Biochemist: The target is a pentapeptide repeat-containing protein from Enterobacterales, possibly just one domain: NGAQLSQCNFKGASLKAAQLNQVNASQALFMEADLTGAHCKGSLFDQAIFVGAVLERTDFTGSRFFQSILHQVKASRALFIRCDLTYSDFTAADISMADLRGATISRTRMHRARQENAQFSGRQGILEFDEELLAAEAWSAQRQSRS

The starting antibody Fv, numbered sequentially along each chain: VH: EVQLVQSGAEVKKPGASVKVSCKASGYNFFFNVNYWVRQAPGQGLEWIGEIYNRDGVKNFNEKFKSRATLTVDTSTSTAYLELSSLRSEDTAVYYCARVGIKEYWGQGTLVTVSS VL: DIQMTQSPSSLSASVGDRVTITCKASQNIDNSVAWFQQKPGKAPKGLIRSASTLLSGVPSRFSGSGSGTDFTLTISSLQPEDFATYYCQQSGSDPITFGQGTKVEIK

A model of the two together, with the target as the first chain:
């Protein structure tokens, strides 16, 4: 709690049920880290990278994710209550049953995210189907199939 | 110290195109979202669009979508706005801006469209 | 397009005054509001994003509040360098739009 973890590398770390309230983890690396059930209230994750992380039931209430990358996270039942998700990117994330009520959702990318039973206060700031990104993905897949 | 330096003022005739550059220094290019805003003389601010440095994805104000092109050159850390089929109503100062933990703006580029 | 209507369009104030500027959105935009300061001949400068988050390097006398459709920028004790035009901006729906501006002048 309260720690300065800016730019720290937690790749693959086990942080299950960790106490990370009010920490500064801006630009920290959490690729494939396991934060299941961790307490991350009021914390700073601006420009943090969570690709493939497990965030199930993690409590991020009141945290900032400005420009964070949450590709392919497993965030079922996570609490993003009152988070700042401005410019965050949940491409291919699983946020089923997550609670995002009160969150700032402004230019938040959710391309191909699973959102079943997720709770939102508003959805108008979500960039859910990005045609340019879909075209780039299709082009890349086609080139790989020719190898 | 981060700086956004834009190309110089331009005078164009109706129907022409203009390309404004915005070179950045001293920063992490990966997370940046470059966006463009213009301000006609004595008027407020108007958003043109944005481009993500990370993956080249673009979002446009529909008003400009058919005439505007946004690109980035990662090797020179330079973003570009090209606006075609210019009209006198396009006379404005064009600003580039960078979304990040701190927000940075270029000095502006005056584009004057007159016959 | 979402219209952002600022009030007042201009005001006169003295150094030390508390200044309040309001911005009303034509529809609910949650808290997707930013505030900018612009001096003549200069680029805008970001002050606040997400309705109330103060940007790095911005003096603590600036604060923002509101959600839904009604938003407020407050300057708790006006300083000589604060005389400028202020804009609200919404990013809750494309296209991003700005209020018409509020000019704060020395009394």
């Amino acid at each position: 709690n309260g720690a300065q973890l800016s730019q720290c590398n937690f790749k693959g770390a086990s942080l299950k049920a960790a106490q990370l309230n009010q920490v500064n983890a801006s630009q920290a690396l959490f690729m494939e880290a396991d934060l299941t059930g961790a307490h991350c209230k009021g914390s700073l994750f601006d420009q943090a990278i969570f690709v493939g992380a497990v965030l199930e039931r993690t409590d991020f209430t009141g945290s900032r994710f400005f420009q964070s990358i949450l590709h392919q996270v497993k965030a079922s039942r996570a609490l993003f209550i009152r988070c700042d998700l401005t410019y965050s990117d949940f491409t291919a994330a699983d946020i089923s049953m997550a609670d995002l009520r009160g969150a700032t959702i402004s230019r938040t990318r959710m391309h191909r995210a699973r959102q079943e039973n997720a709770q939102f206060s508003g959805r108008q700031g979500i960039l859910e189907f990005d045609e340019e990104l879909l075209a780039a993905e299709a082009w890349s897949a086609q080139r790989q199939s020719r190898s | 110290e981060v700086q956004l330096v834009q190309s110089g003022a331009e005078v164009k005739k109706p129907g022409a195109s203009v390309k404004v550059s915005c070179k950045a220094s001293g920063y992490n290019f990966f997370f940046n979202v470059n966006y463009w805003v213009r301000q006609a003389p004595g008027q407020g601010l108007e958003w043109i669009g944005e481009i993500y440095n990370r993956d080249g994805v673009k979002n446009f104000n529909e008003k400009f979508k058919s005439r505007a092109t946004l690109t980035v050159d990662t090797s020179t850390s330079t973003a570009y706005l090209e606006l075609s089929s210019l009209r006198s109503e396009d006379t404005a100062v064009y600003y580039c801006a960078r979304v990040g933990i701190k927000e940075y703006w270029g000095q502006g580029t005056l584009v004057t469209v007159s016959s | 397009d979402i219209q952002m209507t600022q009030s007042p369009s201009s005001l006169s104030a003295s150094v030390g005054d508390r200044v309040t500027i309001t911005c009303k959105a034509s529809q609910n935009i949650d808290n997707s509001v930013a505030w900018f300061q612009q001096k003549p001949g200069k680029a805008p400068k970001g002050l606040i994003r997400s309705a109330s988050t103060l940007l790095s390097g911005v003096p603590s006398r600036f604060s923002g509040s509101g959600s839904g459709t009604d938003f407020t920028l407050t300057i708790s004790s006006l300083q000589p360098e604060d005389f400028a035009t202020y804009y609200c901006q919404q990013s809750g729906s494309d296209p991003i739009t700005f209020g018409q501006g509020t000019k704060v002048e020395i009394k």

Structural biologist: All structures and binding effects here are predictions from modelled interfaces, not measurements.

Biochemist: What happens with heavy Y52F and light T53M?

Structural biologist: Heavy Y52, in CDR-H2, rests against target Y87, while light T53, in CDR-L2, has no lasting contact. Computed binding goes up, and this becomes the template. Heavy F52 keeps Y87 and adds target R109, and light M53 reaches target R64, although heavy K58 loses a backbone hydrogen bond to target E132. Added nonpolar contact with the arginines may explain the gain, but either swap could be responsible.

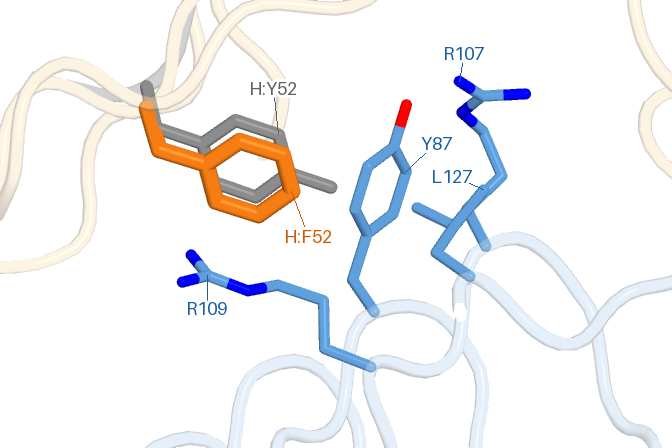
Heavy Y52F, old side chain gray and new orange, with target Y87, R107, R109 and L127 in blue. Dashes in these pictures mark polar contacts in a single prediction; the text counts only contacts that most of the models share.

Biochemist: And heavy F52D with light M53Y?

Structural biologist: These replace the side chains lying against target Y87, R109 and R64. Computed binding drops sharply, so the template stays. The model cannot place the variant confidently, leaving no contacts to interpret. Aspartate may be a poor substitute for a ring beside Y87, even with an arginine nearby.

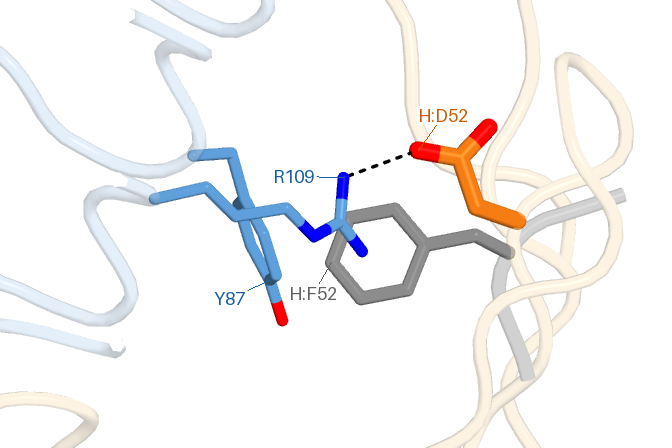
Heavy F52D with target Y87 and R109.

Biochemist: How about heavy F30I, light D30K and light S91A?

Structural biologist: Heavy F30 touches target I69, and light D30 grazes target G122 and Q124. Light S91, in CDR-L3, hydrogen-bonds to target S106 and leans on R107. The variant is far less likely to bind, by the model. No reliable pose emerges. Losing the serine hydroxyl could matter, as could the charge reversal.

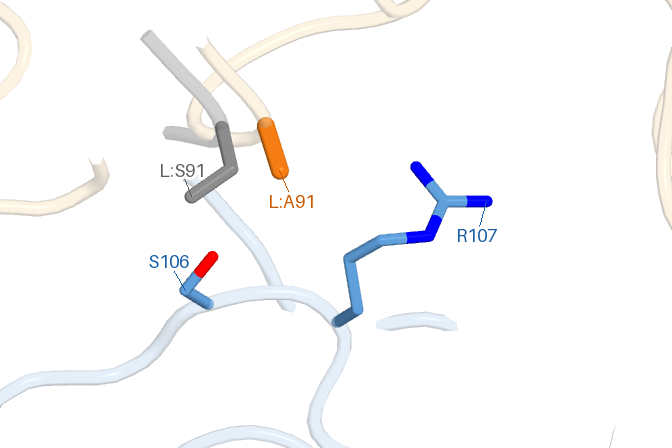
Light S91A with target S106 and R107.

Biochemist: What do light R49Q and light G92S do?

Structural biologist: Light R49, a framework residue, forms a salt bridge with target D84 and contacts F66, despite the like charge of R64 nearby. Light G92 skims target S106, Q124 and G125. Computed binding goes down. Light Q49 retains F66, and hydrogen bonds appear from light S92 to target Q124 and light S50 to target D84. They apparently cannot replace the salt bridge, though the glycine swap may also cost something.

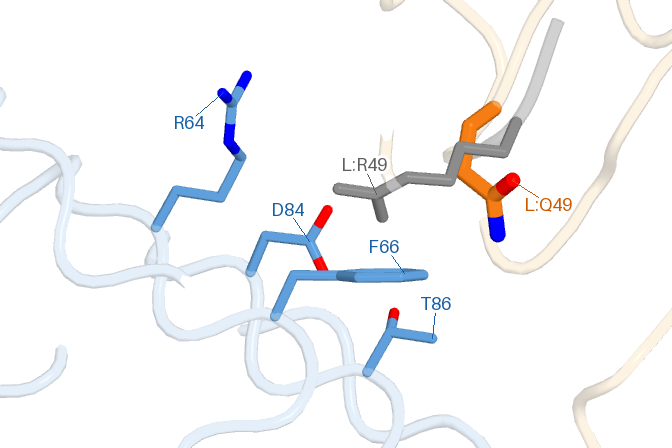
Light R49Q with target R64, F66, D84 and T86.

Biochemist: What about heavy F29S and heavy N32D in CDR-H1?

Structural biologist: Neither original residue touches the target consistently. Computed binding rises, and both swaps join the template. The new residues make no steady contact either. Light S93 now meets target Q124, while heavy V99 loses target F66 and Y87, and heavy I101 loses target D46. These contacts don't explain the gain; a change in loop shape is one possibility.

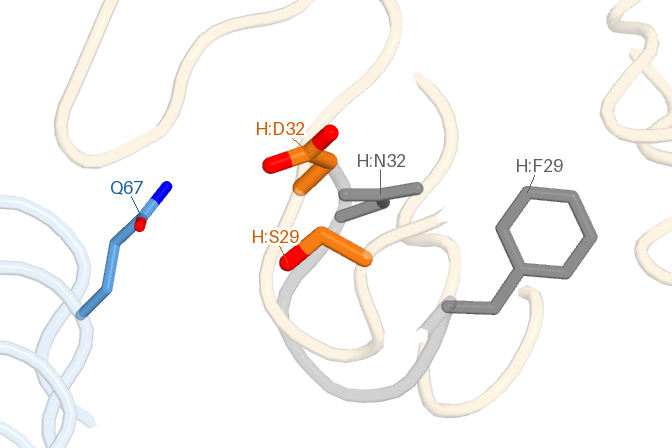
Heavy N32D and F29S with target Q67.

Biochemist: Suppose the round combines heavy F52L and light R49P.

Structural biologist: Heavy F52 lies against target Y87 and R109, and light R49 engages target D84 and F66. By the model, this variant is much less likely to bind. The leucine only brushes R109, the proline loses steady contact, and light N31's hydrogen bond to target T104 disappears. Giving up both ring packing and a salt bridge probably accounts for it.

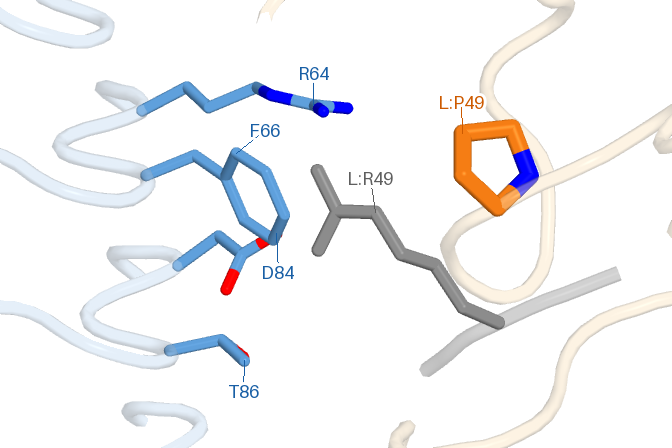
Light R49P with target R64, F66, D84 and T86.

Biochemist: And heavy E50K, light G92T and light D94E?

Structural biologist: Heavy E50 and light D94 both form salt bridges with target R107, and E50 also hydrogen-bonds to target Y87. Light G92 now shares a backbone hydrogen bond with target G125. Computed binding falls steeply. With no dependable pose, I can only suspect the lysine, which would put positive charge beside R107.

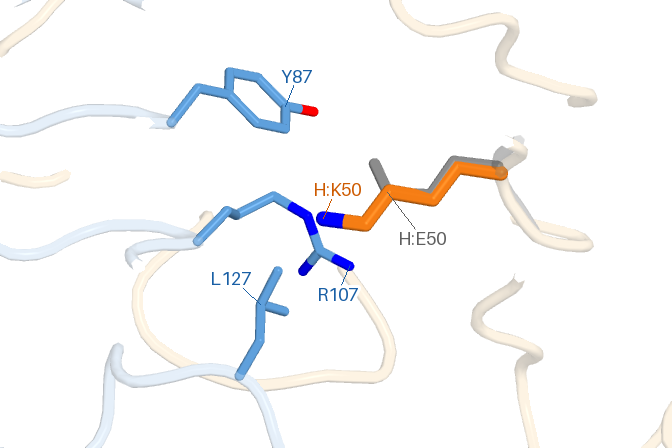
Heavy E50K laid onto the template's pose, with target Y87, R107 and L127.

Biochemist: Where do heavy F31L, F52Y and G100P lead?

Structural biologist: Heavy F31 covers target Q47, I49 and I69, with a backbone hydrogen bond to Q67. Heavy F52 contacts target Y87 and R109, and heavy G100, in CDR-H3, lightly touches target Q47, F66 and Q67. Computed binding goes down a long way. The leucine loses I49, the tyrosine loses R109 and the proline loses Q47. Proline may also constrain the loop, but these effects can't be separated.

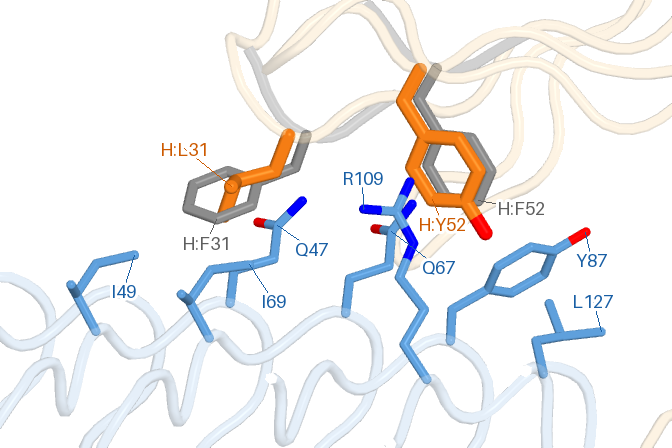
Heavy F31L and F52Y with target Q47, I49, Q67, I69, Y87 and R109.

Biochemist: What comes of heavy F52W with light R49V?

Structural biologist: Again, the outgoing ring meets target Y87 and R109, and the arginine meets target D84 and F66. The model makes this variant far less likely to bind. Tryptophan keeps both partners, whereas valine holds neither. That points toward the lost arginine, without clearing the bulkier ring.

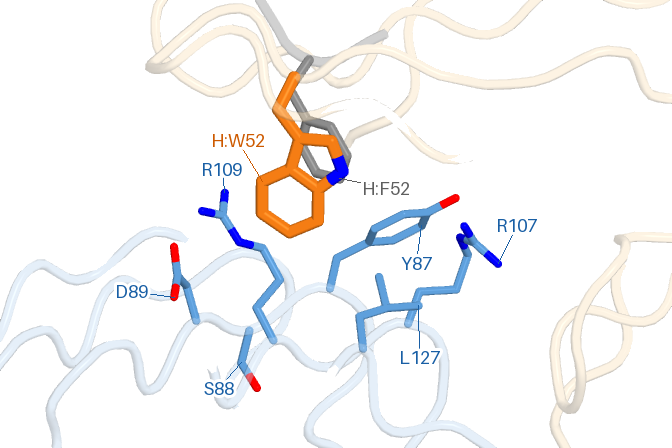
Heavy F52W with target Y87, D89, R107 and R109.

Biochemist: And heavy F31Y with light R49D?

Structural biologist: Heavy F31 sits on target Q47, I49 and I69, and light R49 pairs with target D84. There is a large drop in computed binding. The pose is uncertain, but aspartate would plausibly repel D84, and the added hydroxyl may not suit the isoleucines.

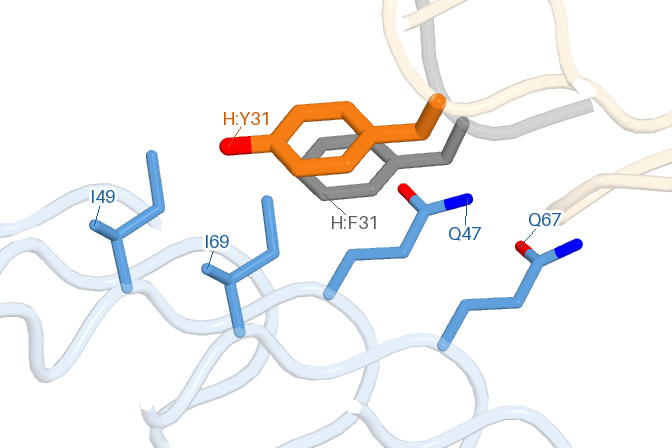
Heavy F31Y with target Q47, I49, Q67 and I69.

Biochemist: In CDR-L1, what about light N31H and S32W?

Structural biologist: Light N31 nestles against target T104 and hydrogen-bonds to it, while light S32 grazes target T104, I105 and S106. Binding becomes much less likely, by the model. No convincing placement is found. Two rings may be too bulky for this stretch of target loop.

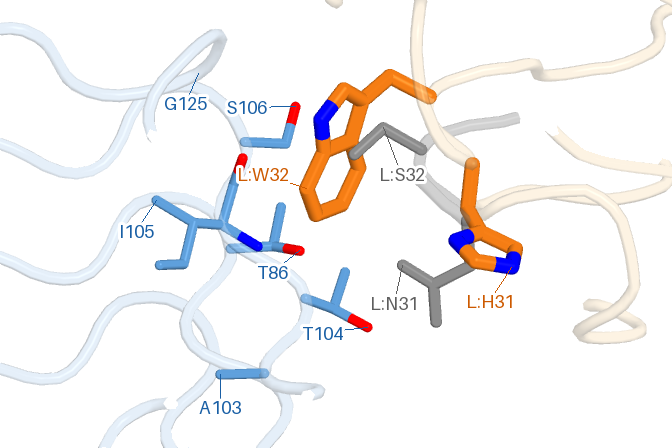
Light S32W and N31H with target T104, I105 and S106.

Biochemist: How do heavy F31S and light G92R fare?

Structural biologist: Heavy F31 spans target Q47, I49 and I69, and light G92 bonds to the backbone of target G125. Computed binding declines. The serine keeps only Q47. The arginine trades G125 for hydrogen bonds to target I105 and S106, and heavy F52 slips off target R109. The new polar contacts seem not to repay the lost packing.

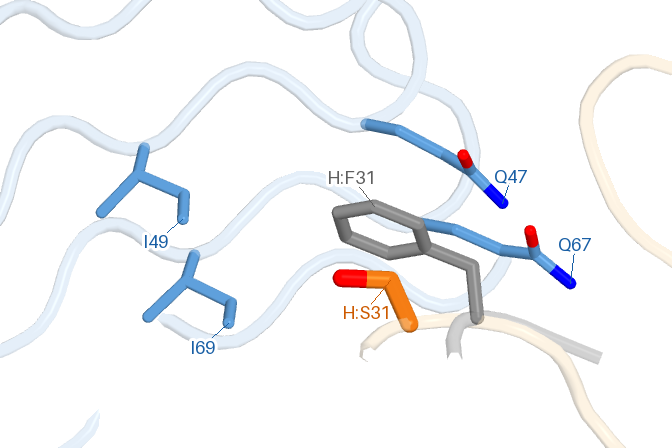
Heavy F31S with target Q47, I49, Q67 and I69.

Biochemist: What about heavy F31L, light D94V and light I96P?

Structural biologist: Heavy F31 has those same partners, plus its backbone bond to target Q67. Light D94 forms a salt bridge with target R107, and light I96 rests against that arginine. The variant is more likely to bind, by the model, and becomes the template. The leucine keeps Q47 and I69 but loses I49 and Q67. The valine lies against R107, which the proline only brushes. Heavy S29 and D32 now hydrogen-bond to target Q47, and heavy V99 regains target F66. Heavy E50 still pairs with R107, perhaps making the aspartate dispensable. Since F31L also appeared in a round that went down, I wouldn't credit it alone.

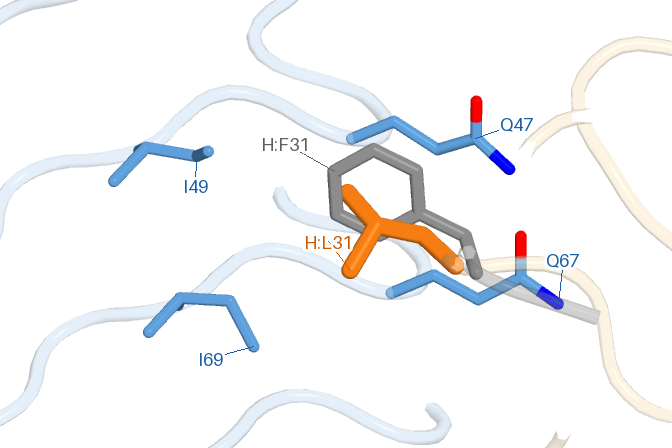
Heavy F31L with target Q47, I49, Q67 and I69.

Biochemist: And heavy F52R, heavy N59Y and light S32R?

Structural biologist: Heavy F52 contacts target Y87 and R109. Heavy N59 is marginally in touch with target R107 and L127, as is light S32 with target T104 and I105. Computed binding goes down sharply. The model settles on no trustworthy pose; crowding, or extra positive charge near the target's arginines, could be why.

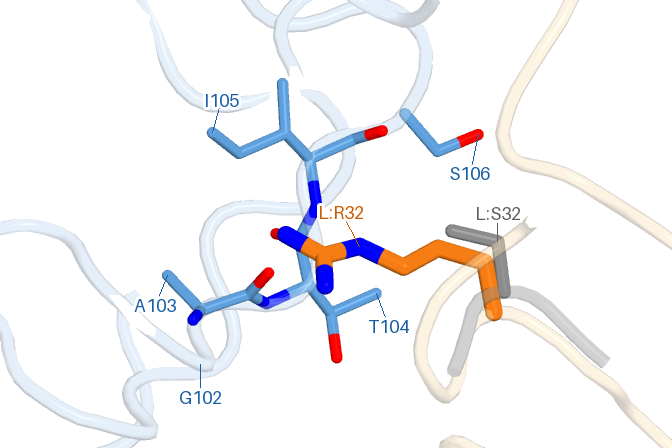
Light S32R laid onto the template's pose, with target T104, I105 and S106.

Biochemist: What happens with heavy G100P and I101V?

Structural biologist: Heavy G100 skims target Q47, F66 and Q67, and heavy I101 presses against target Q27, D46 and Q47. The result is far less likely to bind, by the model. Both lose Q47, and the valine merely brushes F66. A shorter side chain on a stiffer loop may no longer reach that patch.

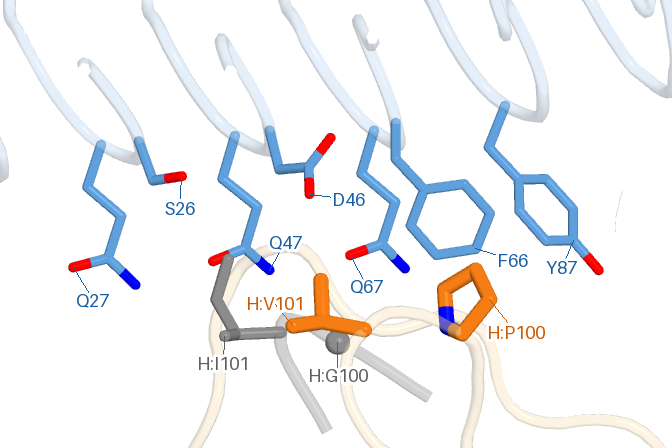
Heavy I101V and G100P with target Q27, D46, Q47, F66 and Q67.

Biochemist: And heavy F52Y, heavy R54N and light S32H?

Structural biologist: Heavy F52 meets target Y87 and R109. Heavy R54 lies on target I69 and forms a salt bridge with D89, despite R109 nearby. Light S32 grazes target T104 and I105. Computed binding falls substantially. The tyrosine keeps both partners and the histidine still brushes T104, but the asparagine has no steady contact, and light Q27 loses its hydrogen bond to target Q124. Losing R54 is the likeliest cause, though it isn't isolated.

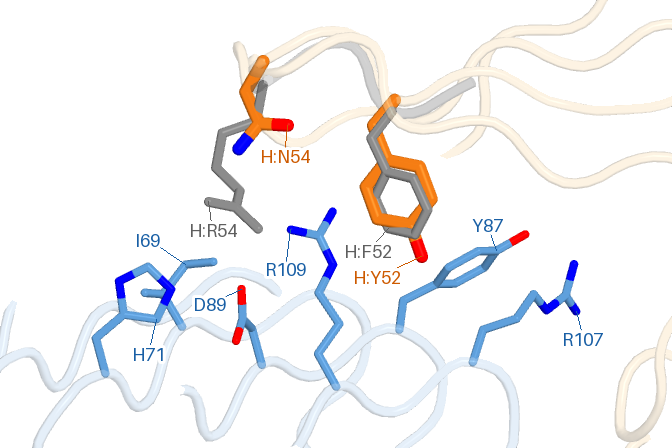
Heavy F52Y and R54N with target I69, Y87, D89 and R109.

Biochemist: Which design comes out best overall?

Structural biologist: The template carrying heavy F29S, F31L, N32D and Y52F, with light T53M, D94V and I96P. Its modelled interface is confident, and it is far more likely to bind than the start, by the model: VH: EVQLVQSGAEVKKPGASVKVSCKASGYNSFLDVNYWVRQAPGQGLEWIGEIFNRDGVKNFNEKFKSRATLTVDTSTSTAYLELSSLRSEDTAVYYCARVGIKEYWGQGTLVTVSS VL: DIQMTQSPSSLSASVGDRVTITCKASQNIDNSVAWFQQKPGKAPKGLIRSASMLLSGVPSRFSGSGSGTDFTLTISSLQPEDFATYYCQQSGSVPPTFGQGTKVEIK

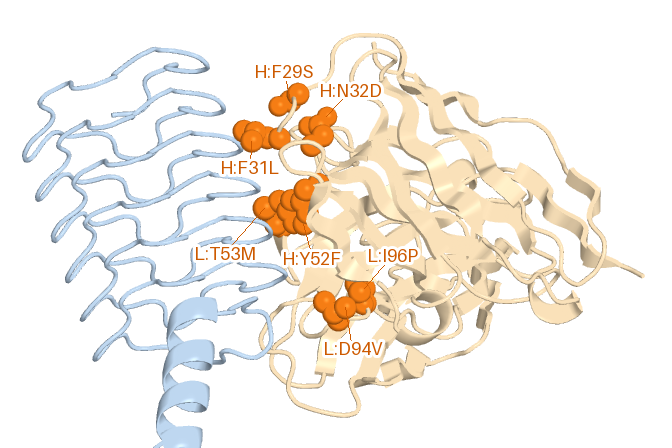
The whole final complex, target pale blue and antibody pale orange, with side chains that differ from the start as orange spheres.

Biochemist: So what does this target want from a binder?

Structural biologist: Swaps always came in groups, so individual preferences are inferences. The predictions favor complementary charges: light R49 for target D84, heavy R54 for target D89, heavy E50 for target R107 and heavy D55 for target R109.

They also favor nonpolar packing: phenylalanine at heavy 52 against target Y87 and R109, leucine or phenylalanine at heavy 31 against target I69, and isoleucine at heavy 101 against target Q27, D46 and Q47. Light M53 and V94 fit alongside target R64 and R107. Small polar side chains supply hydrogen bonds, from heavy S29 and D32 to target Q47, light N31 to target T104 and light S91 to target S106.

The predictions argue against removing light R49 or heavy R54, reversing the charge at heavy 50, putting a charge at heavy 52, enlarging light S32, or replacing the glycines at light 92 and heavy 100.